The binder covered a largely helical surface of a bacterial DUF433 domain-containing protein, along with an adjoining stretch of loop. It was an 84-residue minibinder that lay against this surface mainly through its second helix, with support from its third.

The target sequence: MERTKVKQRHPLIVKRRDICGGRPTIAGTRIKVSQIVLEYEHLGWTPDEIVRAHPHLTLSQIHAALAYYYDHPEEINEEMRESEELVESLKGEYAKRPTAEAV

The starting binder: QFDEFEAFLKEIQELIDSGDLSDEEQDVFWILYVQQHSAIKEVERAAKAAGRDPKFSSREVREAMKEAEKLMKEQSKFIKALLQ

Here is the predicted structure of the unmutated complex.
């Protein structure tokens, strides 16, 4: 049973060069698909909990981001890995700097 | 205490939502948010287990609390450095 929606577009997900470096985002927002994936897959949040954390998003937008992820898991997983590497690299740089005075 | 953790997460969320961050800064702050949130969920998991089973010790809850507090302090310093 092959259906045409195997070629289904993701109309709520866009890649704009001026937003998040062209990474997949929810249309009309700066919220990346990878961010929703982290919340859902890694934090274990339900879609309702994710909407609560992002009051300007709808359940439809959350599910659209997850649908994009399940169609493009390698792309999104690589993006998340790159972001984690950036954070670890920056932490290493700050471990070498004089510490700002705590007040 | 959970109130301090929630306030810290709200602070990070507000920075992310401010519209003032570069895309790279948003990536960083979002990763920090997820890391802190995971530490808090571990505290919640340990607390629930302790309440269901007295053998599930308050030491595990205190250890999870210490890790979440340590992470919060480290992330706070890191965020201040990034915004300077």
């Amino acid at each position: 049973m092959e259906r045409t929606k195997v070629k289904q577009r993701h109309p709520l997900i866009v890649k704009r060069r001026d937003i998040c470096g062209g990474r997949p985002t929810i249309a009309g927002t700066r919220i990346k698909v990878s961010q929703i994936v982290l919340e859902y897959e890694h934090l274990g949040w339900t879609p309702d909990e994710i909407v609560r954390a992002h009051p300007h998003l709808t359940l439809s937008q959350i599910h659209a981001a997850l649908a994009y992820y399940y169609d493009h898991p390698e792309e999104i997983n690589e993006e998340m890995r790159e972001s984690e590497e950036l954070v670890e690299s920056l932490k290493g740089e700050y471990a070498k700097r004089p510490t700002a005075e705590a007040v | 205490q959970f109130d301090e953790f929630e306030a810290f997460l709200k602070e990070i969320q507000e920075l992310i939502d401010s519209g003032d961050l570069s895309d790279e800064e948003q990536d960083v702050f979002w990763i920090l948010y997820v890391q802190q949130h995971s530490a808090i969920k571990e505290v919640e998991r340990a607390a629930k287990a302790a309440g269901r089973d007295p053998k599930f010790s308050s030491r595990e809850v205190r250890e999870a609390m210490k890790e979440a507090e340590k992470l919060m302090k480290e992330q706070s310093k890191f965020i201040k450095a990034l915004l300077q």

All the structures here, and every gain or loss in binding, were computed rather than measured. Changes were always made in the binder, and a residue given by letter and number, such as L86, belongs to the target unless I call it the binder's.

The first mutant carried D to N at position 23, E to K at 24, V to L at 34 and A to R at 81. The aspartate had hydrogen-bonded to the C20 backbone and formed a salt bridge with R30, while the others lay against L86, L38 and Y94, respectively. With these changes, predicted binding went down sharply, and the complex could not be modelled reliably. Neutralizing the aspartate may have contributed, but no change was isolated.

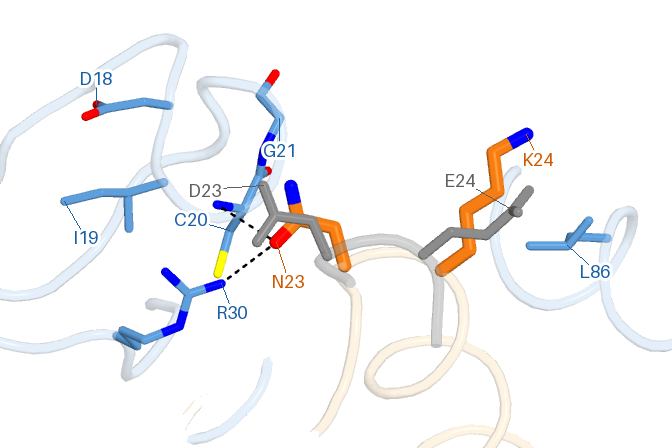
D to N at 23 and E to K at 24 near the target's C20, G21, R30 and L86, with old side chains gray, new ones orange and target residues blue. Dashes in these pictures mark polar contacts in a single prediction; the text goes by what most predictions agree on, which may be fewer bonds.

Next came Q to D at position 13, E to F at 24, D to K at 27 and Q to N at 35. Position 13 had no lasting contact, 24 touched L86, 27 formed salt bridges with R23 and K32, and 35 hydrogen-bonded to K91. At a glance, the set seemed to hurt predicted binding badly. No dependable pose emerged, perhaps because a lysine now faced basic residues.

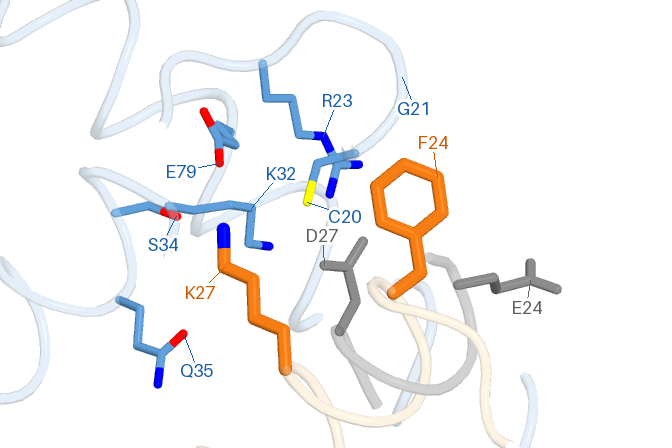
D to K at 27 and E to F at 24, overlaid on the earlier pose near the target's C20, R23 and K32.

Another mutant combined D to I at position 27, L to Y at 32, Y to F at 33 and Q to L at 35. Besides the polar contacts at 27 and 35, this involved a leucine that grazed V87 and K91 and a tyrosine that brushed W45. In terms of predicted binding, it was a long step backward from the starting design. Its placement was uncertain, though aliphatic side chains could have supplied neither the salt bridges nor the hydrogen bond.

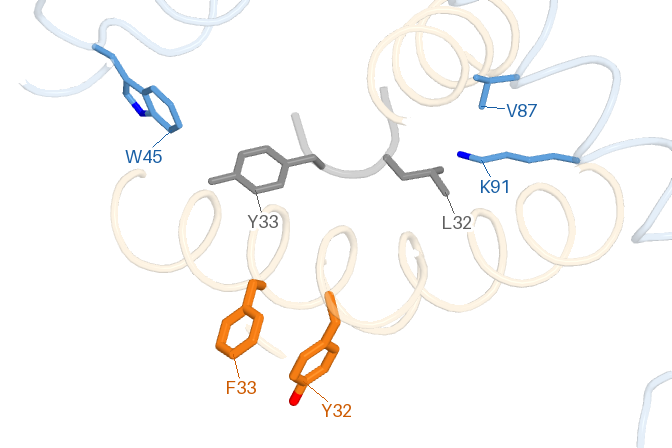
Y to F at 33 and L to Y at 32, overlaid on the earlier pose beside the target's W45, V87 and K91.

S to R at position 22, a loop site without a steady partner, came with D to G at 27, Q to T at 35 and F to Y at 78. Positions 27 and 35 held the same polar contacts, and the phenylalanine rested on L90, K91 and Y94. Computed binding fell steeply, with no trustworthy pose. Glycine removed the charge at 27 and may also have loosened the helix.

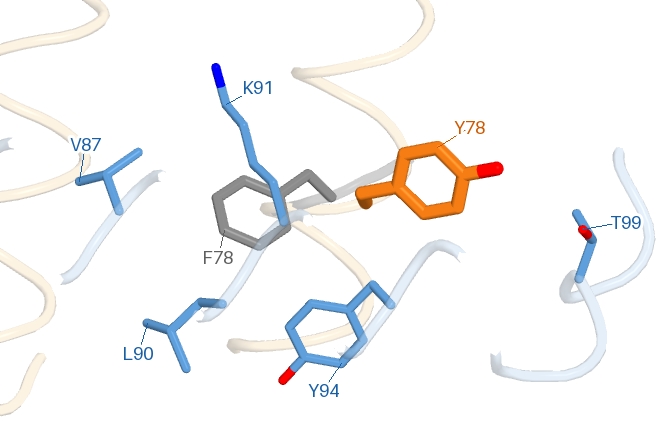
F to Y at 78, overlaid on the earlier pose near the target's L90, K91 and Y94.

E to R at position 24 was then tried alone, replacing the helix 2 glutamate that lay against L86. On a quick look, it seemed to help predicted binding, and this mutant became the current lead. The arginine still touched L86, presumably through its aliphatic stem, but also came near the like charge of R23. The contacts did not explain the gain.

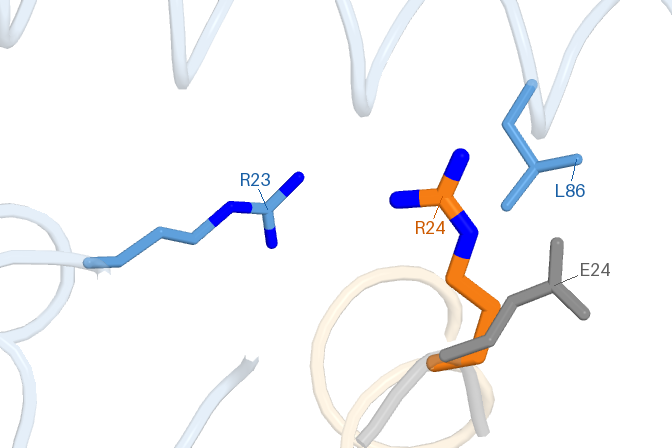
E to R at 24 beside the target's R23 and L86.

L to F at position 32 was also made alone, where the leucine only skimmed V87 and K91. For predicted binding, this was a major setback from the current lead, and the pose became unreliable. So light a contact hardly accounted for that. Leucine's particular shape may have helped seat helix 2 within the binder or against the target.

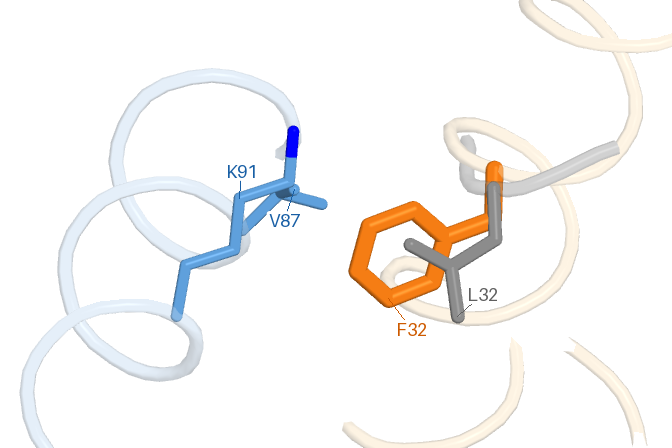
L to F at 32 near the target's V87 and K91.

The following mutant took R to D at position 24, L to A at 32, F to H at 78 and A to I at 81. The old residues met the target's helix around L86, V87, L90, K91 and Y94. When these were changed, modelled binding dropped a long way. The binder could not be placed with confidence, and lost hydrophobic surface at 32 and 78 was only one possible cause.

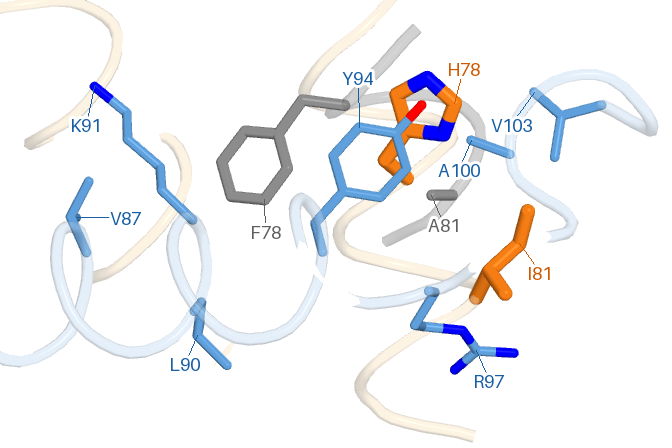
F to H at 78 and A to I at 81 near the target's L90, K91 and Y94.

Then came G to E at position 19, W to F at 30, Q to N at 75 and F to L at 78. Positions 19 and 75 had no stable contacts, the tryptophan lay on the target's Q35 and E39, and the phenylalanine on L90, K91 and Y94. The combination seemed to help predicted binding, and all of it passed into the current lead. The new phenylalanine at 30 added L38, the asparagine hydrogen-bonded to K91, and the glutamate found no steady partner. The leucine kept only L90, and the binder's L82 left Y94. A better fit at 30 was plausible, but the credit could not be divided.

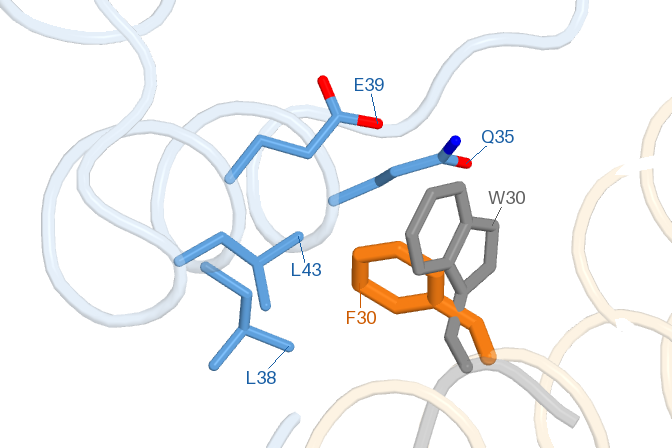
W to F at 30 against the target's Q35, L38, E39 and L43.

D to P at position 23, R to V at 24, D to I at 27 and K to E at 77 were made together. The aspartates had bridged to R30, R23 and K32, the arginine touched L86, and the lysine glanced off Y94. In predicted binding, this fell far behind the current lead. No credible pose was found, conceivably because the target's basic patch had lost both acidic partners.

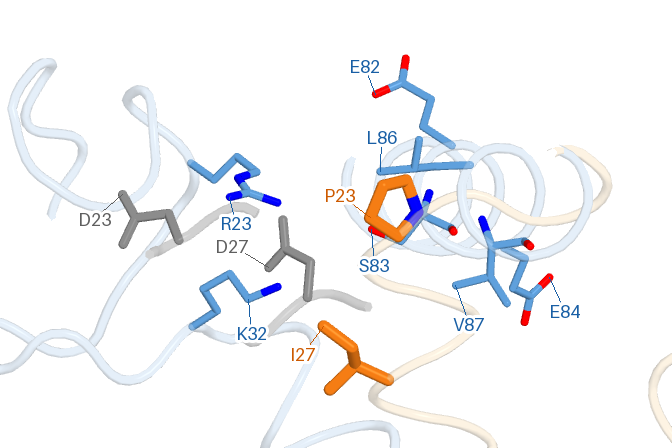
D to P at 23 and D to I at 27, overlaid on the earlier pose near the target's R23, K32 and S83.

The next set was Q to K at position 13, E to K at 25, V to I at 34 and S to A at 38. The glutamine brushed W45, the valine by now rested on L43, and the other two had no regular partner. With these made, predicted binding went up, and the mutant became the current lead. The lysine at 13 hydrogen-bonded to the A53 backbone, while that at 25 stayed free. The isoleucine spanned L38, E39 and L43, and the alanine grazed L43. Elsewhere, the binder's D23 gained a hydrogen bond to the G21 backbone and its H37 gained W45, though its Y33 left L43 and its N75 lost the bond to K91. Fuller packing at 34 may have helped, but it was not tested alone.

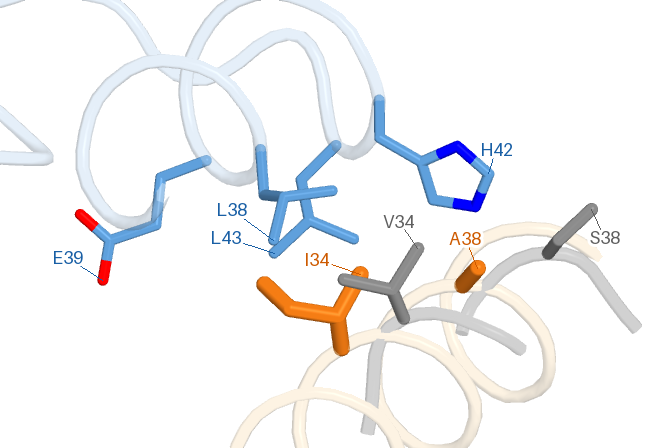
V to I at 34 and S to A at 38 beside the target's L38, E39, H42 and L43.

D to T at position 23 was joined by H to M at 37, K to W at 41 and K to H at 77. The aspartate engaged C20, G21 and R30, the histidine L43 and W45, and the lysines L43 and Y94, respectively. These seemed to hurt computed binding severely. The binder shifted: threonine only skimmed the loop, methionine kept just L43, and positions 41 and 77 disengaged. The bond to A53 and the contacts from 24 to L86 and 30 to E39 also went, suggesting a general loosening.

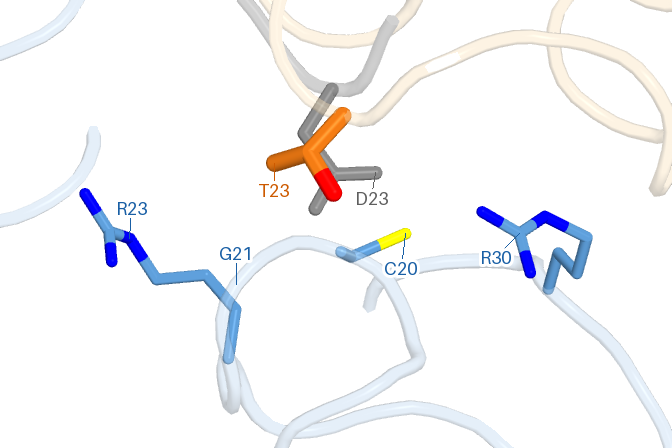
D to T at 23 near the target's C20, G21, R23 and R30.

A further mutant had R to Q at position 24, F to N at 30, Q to N at 35 and L to I at 82. These sites had touched, in order, L86, the target's Q35, L38 and E39, K91 by a hydrogen bond, and L90 lightly. For predicted binding, it was a large step back. Position 24 kept L86 and 82 settled onto L90, but 30 merely brushed the target's Q35, and 35 lost its bond. Both asparagines were probably too short.

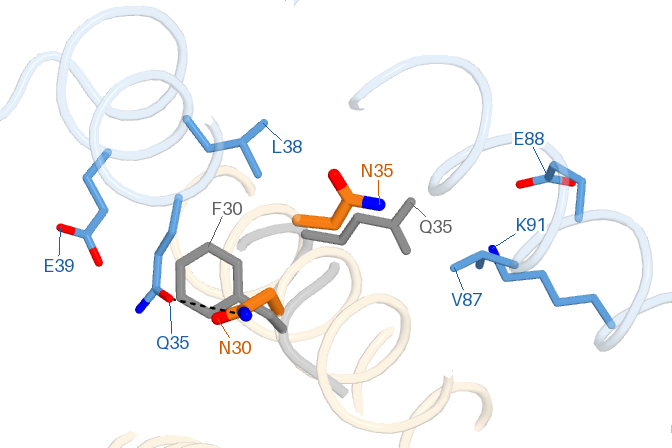
F to N at 30 and Q to N at 35 near the target's Q35, L38, E39 and K91.

E to A at position 19, I to L at 31, I to E at 34 and A to V at 38 followed. The glutamate and alanine had grazed R30 and L43, respectively; isoleucine 31 lay on S83, E84 and V87, and isoleucine 34 on L38, E39 and L43. Once they were replaced, predicted binding plunged and the pose was indeterminate. A carboxylate among leucines and beside E39 was a likely culprit.

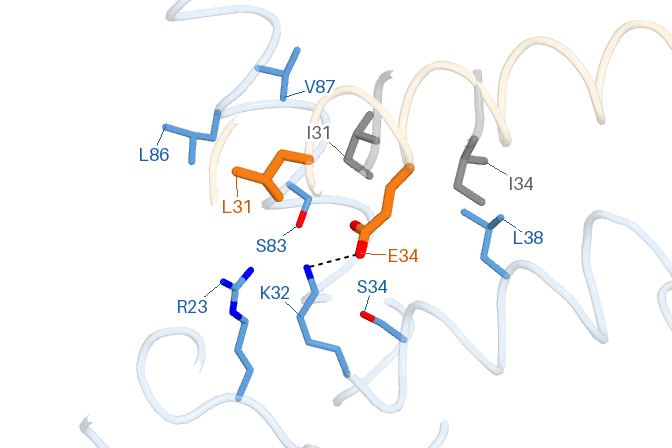
I to L at 31 and I to E at 34 near the target's L38, S83 and V87.

Next were K to H at position 13, D to T at 23, I to F at 31 and Y to F at 33. The old residues had met the A53 backbone, the C20 loop and R30, the S83, E84 and V87 patch, and the edge of W45. On a quick pass, predicted binding looked much weaker. Yet the histidine bonded to E39 and touched W45 and A53, position 31 added L38 and M80, 33 lay on L43 and W45, and the binder's Q35 bonded to E88. Threonine kept only C20, and positions 28, 34 and 37 lost L86, E39 and W45, respectively. The new packing apparently could not offset the losses.

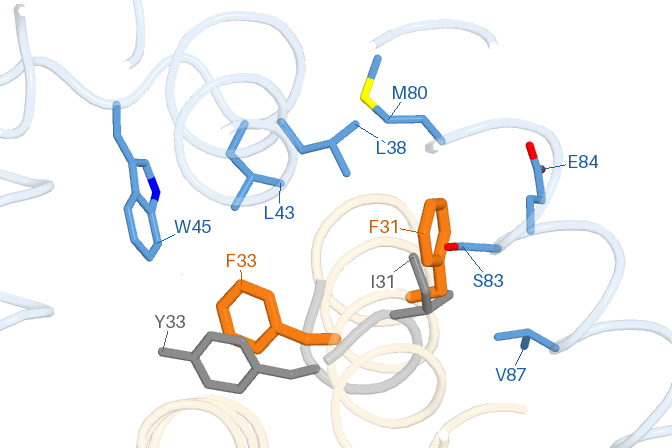
I to F at 31 and Y to F at 33 among the target's L38, L43, W45, M80 and V87.

D to R at position 23 stood alone, replacing the aspartate that touched C20, bonded to G21 and paired with R30. In terms of predicted binding, it ranked far below the current lead. The arginine retained only C20, and the binder's D27 also lost its salt bridge to the target's R23. This suggested that the basic patch needed an acid here, consistent with the poor showing of mutants carrying N, P or T.

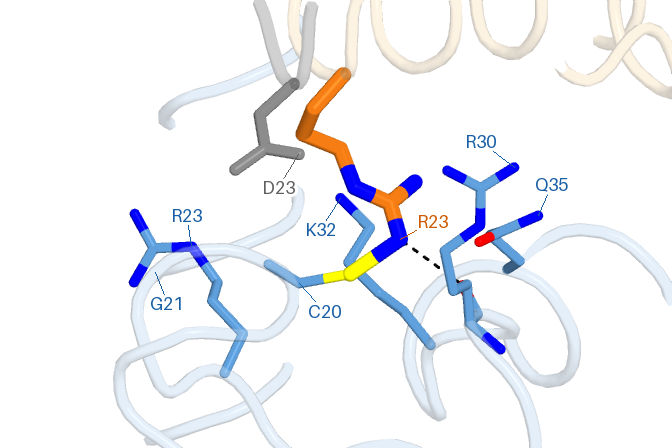
D to R at 23 near the target's C20, G21, R23 and R30.

K to H at position 41 came with N to E at 75, L to I at 78 and A to F at 81. The originals touched L43, K91 (lightly), L90 and Y94, in that order. With these changes, computed binding went down heavily. Positions 41 and 75 lost contact, while the isoleucine added K91 and the phenylalanine stayed on Y94. Such modest differences did not explain the size of the drop.

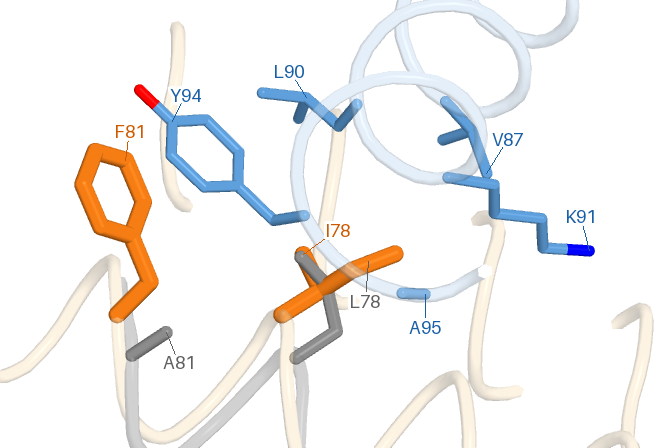
L to I at 78 and A to F at 81 against the target's L90, K91 and Y94.

Another set was D to S at position 23, D to I at 27, L to F at 32 and Y to W at 33. The aspartates had paired with the basic patch, and the others skirted V87, K91 and W45. It seemed very damaging to predicted binding, leaving no secure pose. That was understandable, since both acids were gone and phenylalanine at 32 had already been costly alone.

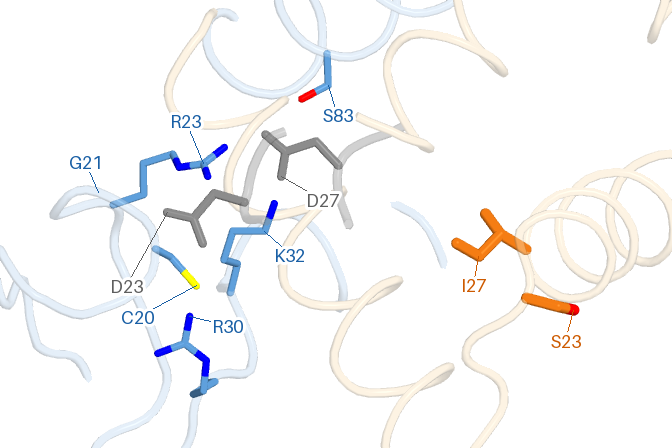
D to S at 23 and D to I at 27, overlaid on the earlier pose near the target's C20, R23, R30 and K32.

F to Y at position 30 was combined with H to Q at 37, E to Q at 69 and K to A at 77. The phenylalanine lay on the target's Q35, L38 and E39, the histidine on L43 and W45, and the lysine on Y94; position 69 had no steady contact. For predicted binding, this was a step backward. The tyrosine kept its neighbours and hydrogen-bonded to E39, position 37 held its contacts, and the binder's I31 gained L38, but 77 left Y94. That loss, or the cost of desolvating the hydroxyl, may have outweighed the new bond.

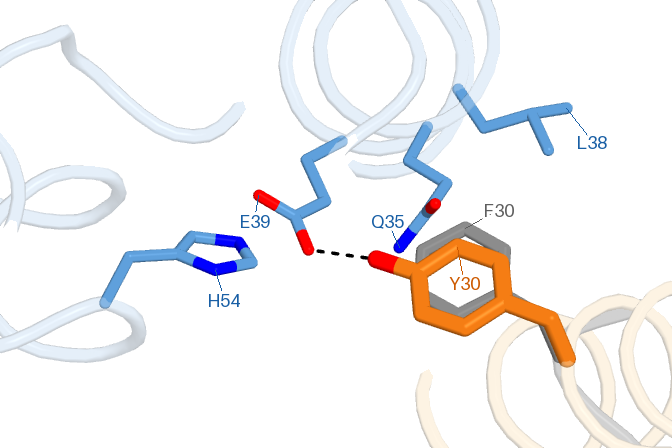
F to Y at 30 beside the target's Q35, L38, E39 and H54.

E to D at position 19 came with L to Y at 32, K to W at 77 and L to W at 78. The first two had lightly touched R30 and the V87 and K91 pair, and the others rested on Y94 and L90. With these made, predicted binding fell sharply. The aspartate bridged to R30, the tryptophans spread over V87, K91, Y94 and A95, and the binder's L82 regained Y94. However, the tyrosine made no lasting contact, position 35 lost its bond to K91, and 37 left L43. The added bulk may have unseated helix 2.

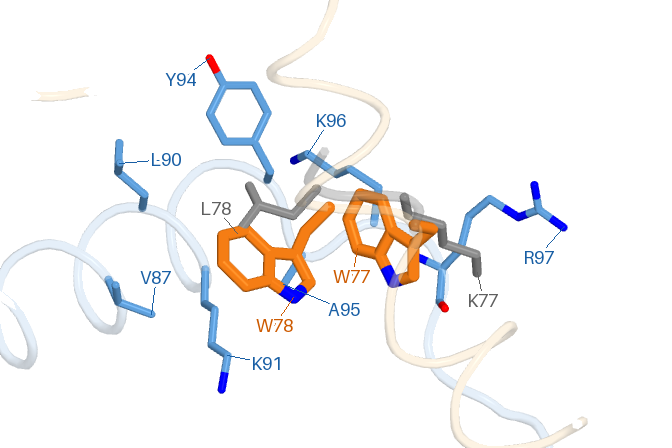
L to W at 78 and K to W at 77 near the target's V87, K91, Y94 and A95.

The best design overall thus combined E to R at position 24 with the sets changing positions 19, 30, 75 and 78 and positions 13, 25, 34 and 38. Its predicted binding was far better than the start's, and its interface was modelled with confidence.

Its sequence: QFDEFEAFLKEIKELIDSEDLSDRKQDVFFILYIQQHAAIKEVERAAKAAGRDPKFSSREVREAMKEAEKLMKENSKLIKALLQ

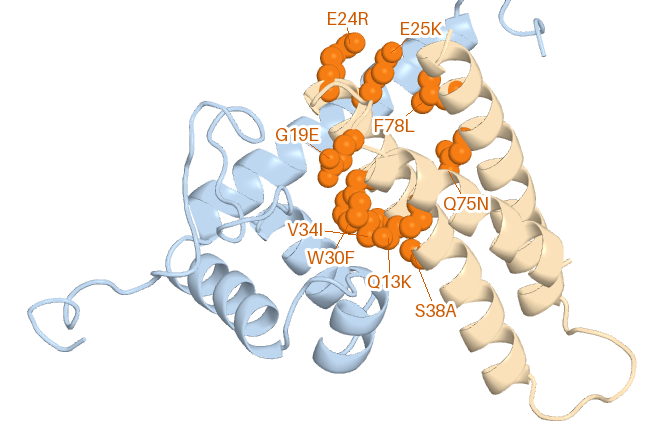
The final complex, with the target pale blue, the binder pale orange and the side chains that differ from the start as orange spheres.

For this target, the predictions favored aspartates at binder positions 23 and 27, facing R30, R23 and K32. They favored a hydrophobic face on helix 2, with valine at 28 and isoleucine at 31 around V87, and phenylalanine at 30 and isoleucine at 34 around L38. Arginine at 24 lay on L86, histidine at 37 covered L43 and W45, and lysine at 41 touched L43. Lysine at 13 and glutamine at 35 supplied hydrogen bonds to A53 and K91, while lysine 77, leucine 78 and alanine 81 of helix 3 met L90 and Y94.

The clearest things to avoid were arginine at 23 and phenylalanine at 32, each predicted to be harmful alone. Combined changes also argued, less directly, against losing the acid at 27, putting small polar or acidic residues at 30 or 34, and loading helix 3 with large aromatics. Extra contacts did not reliably raise predicted binding when established ones were lost along the way.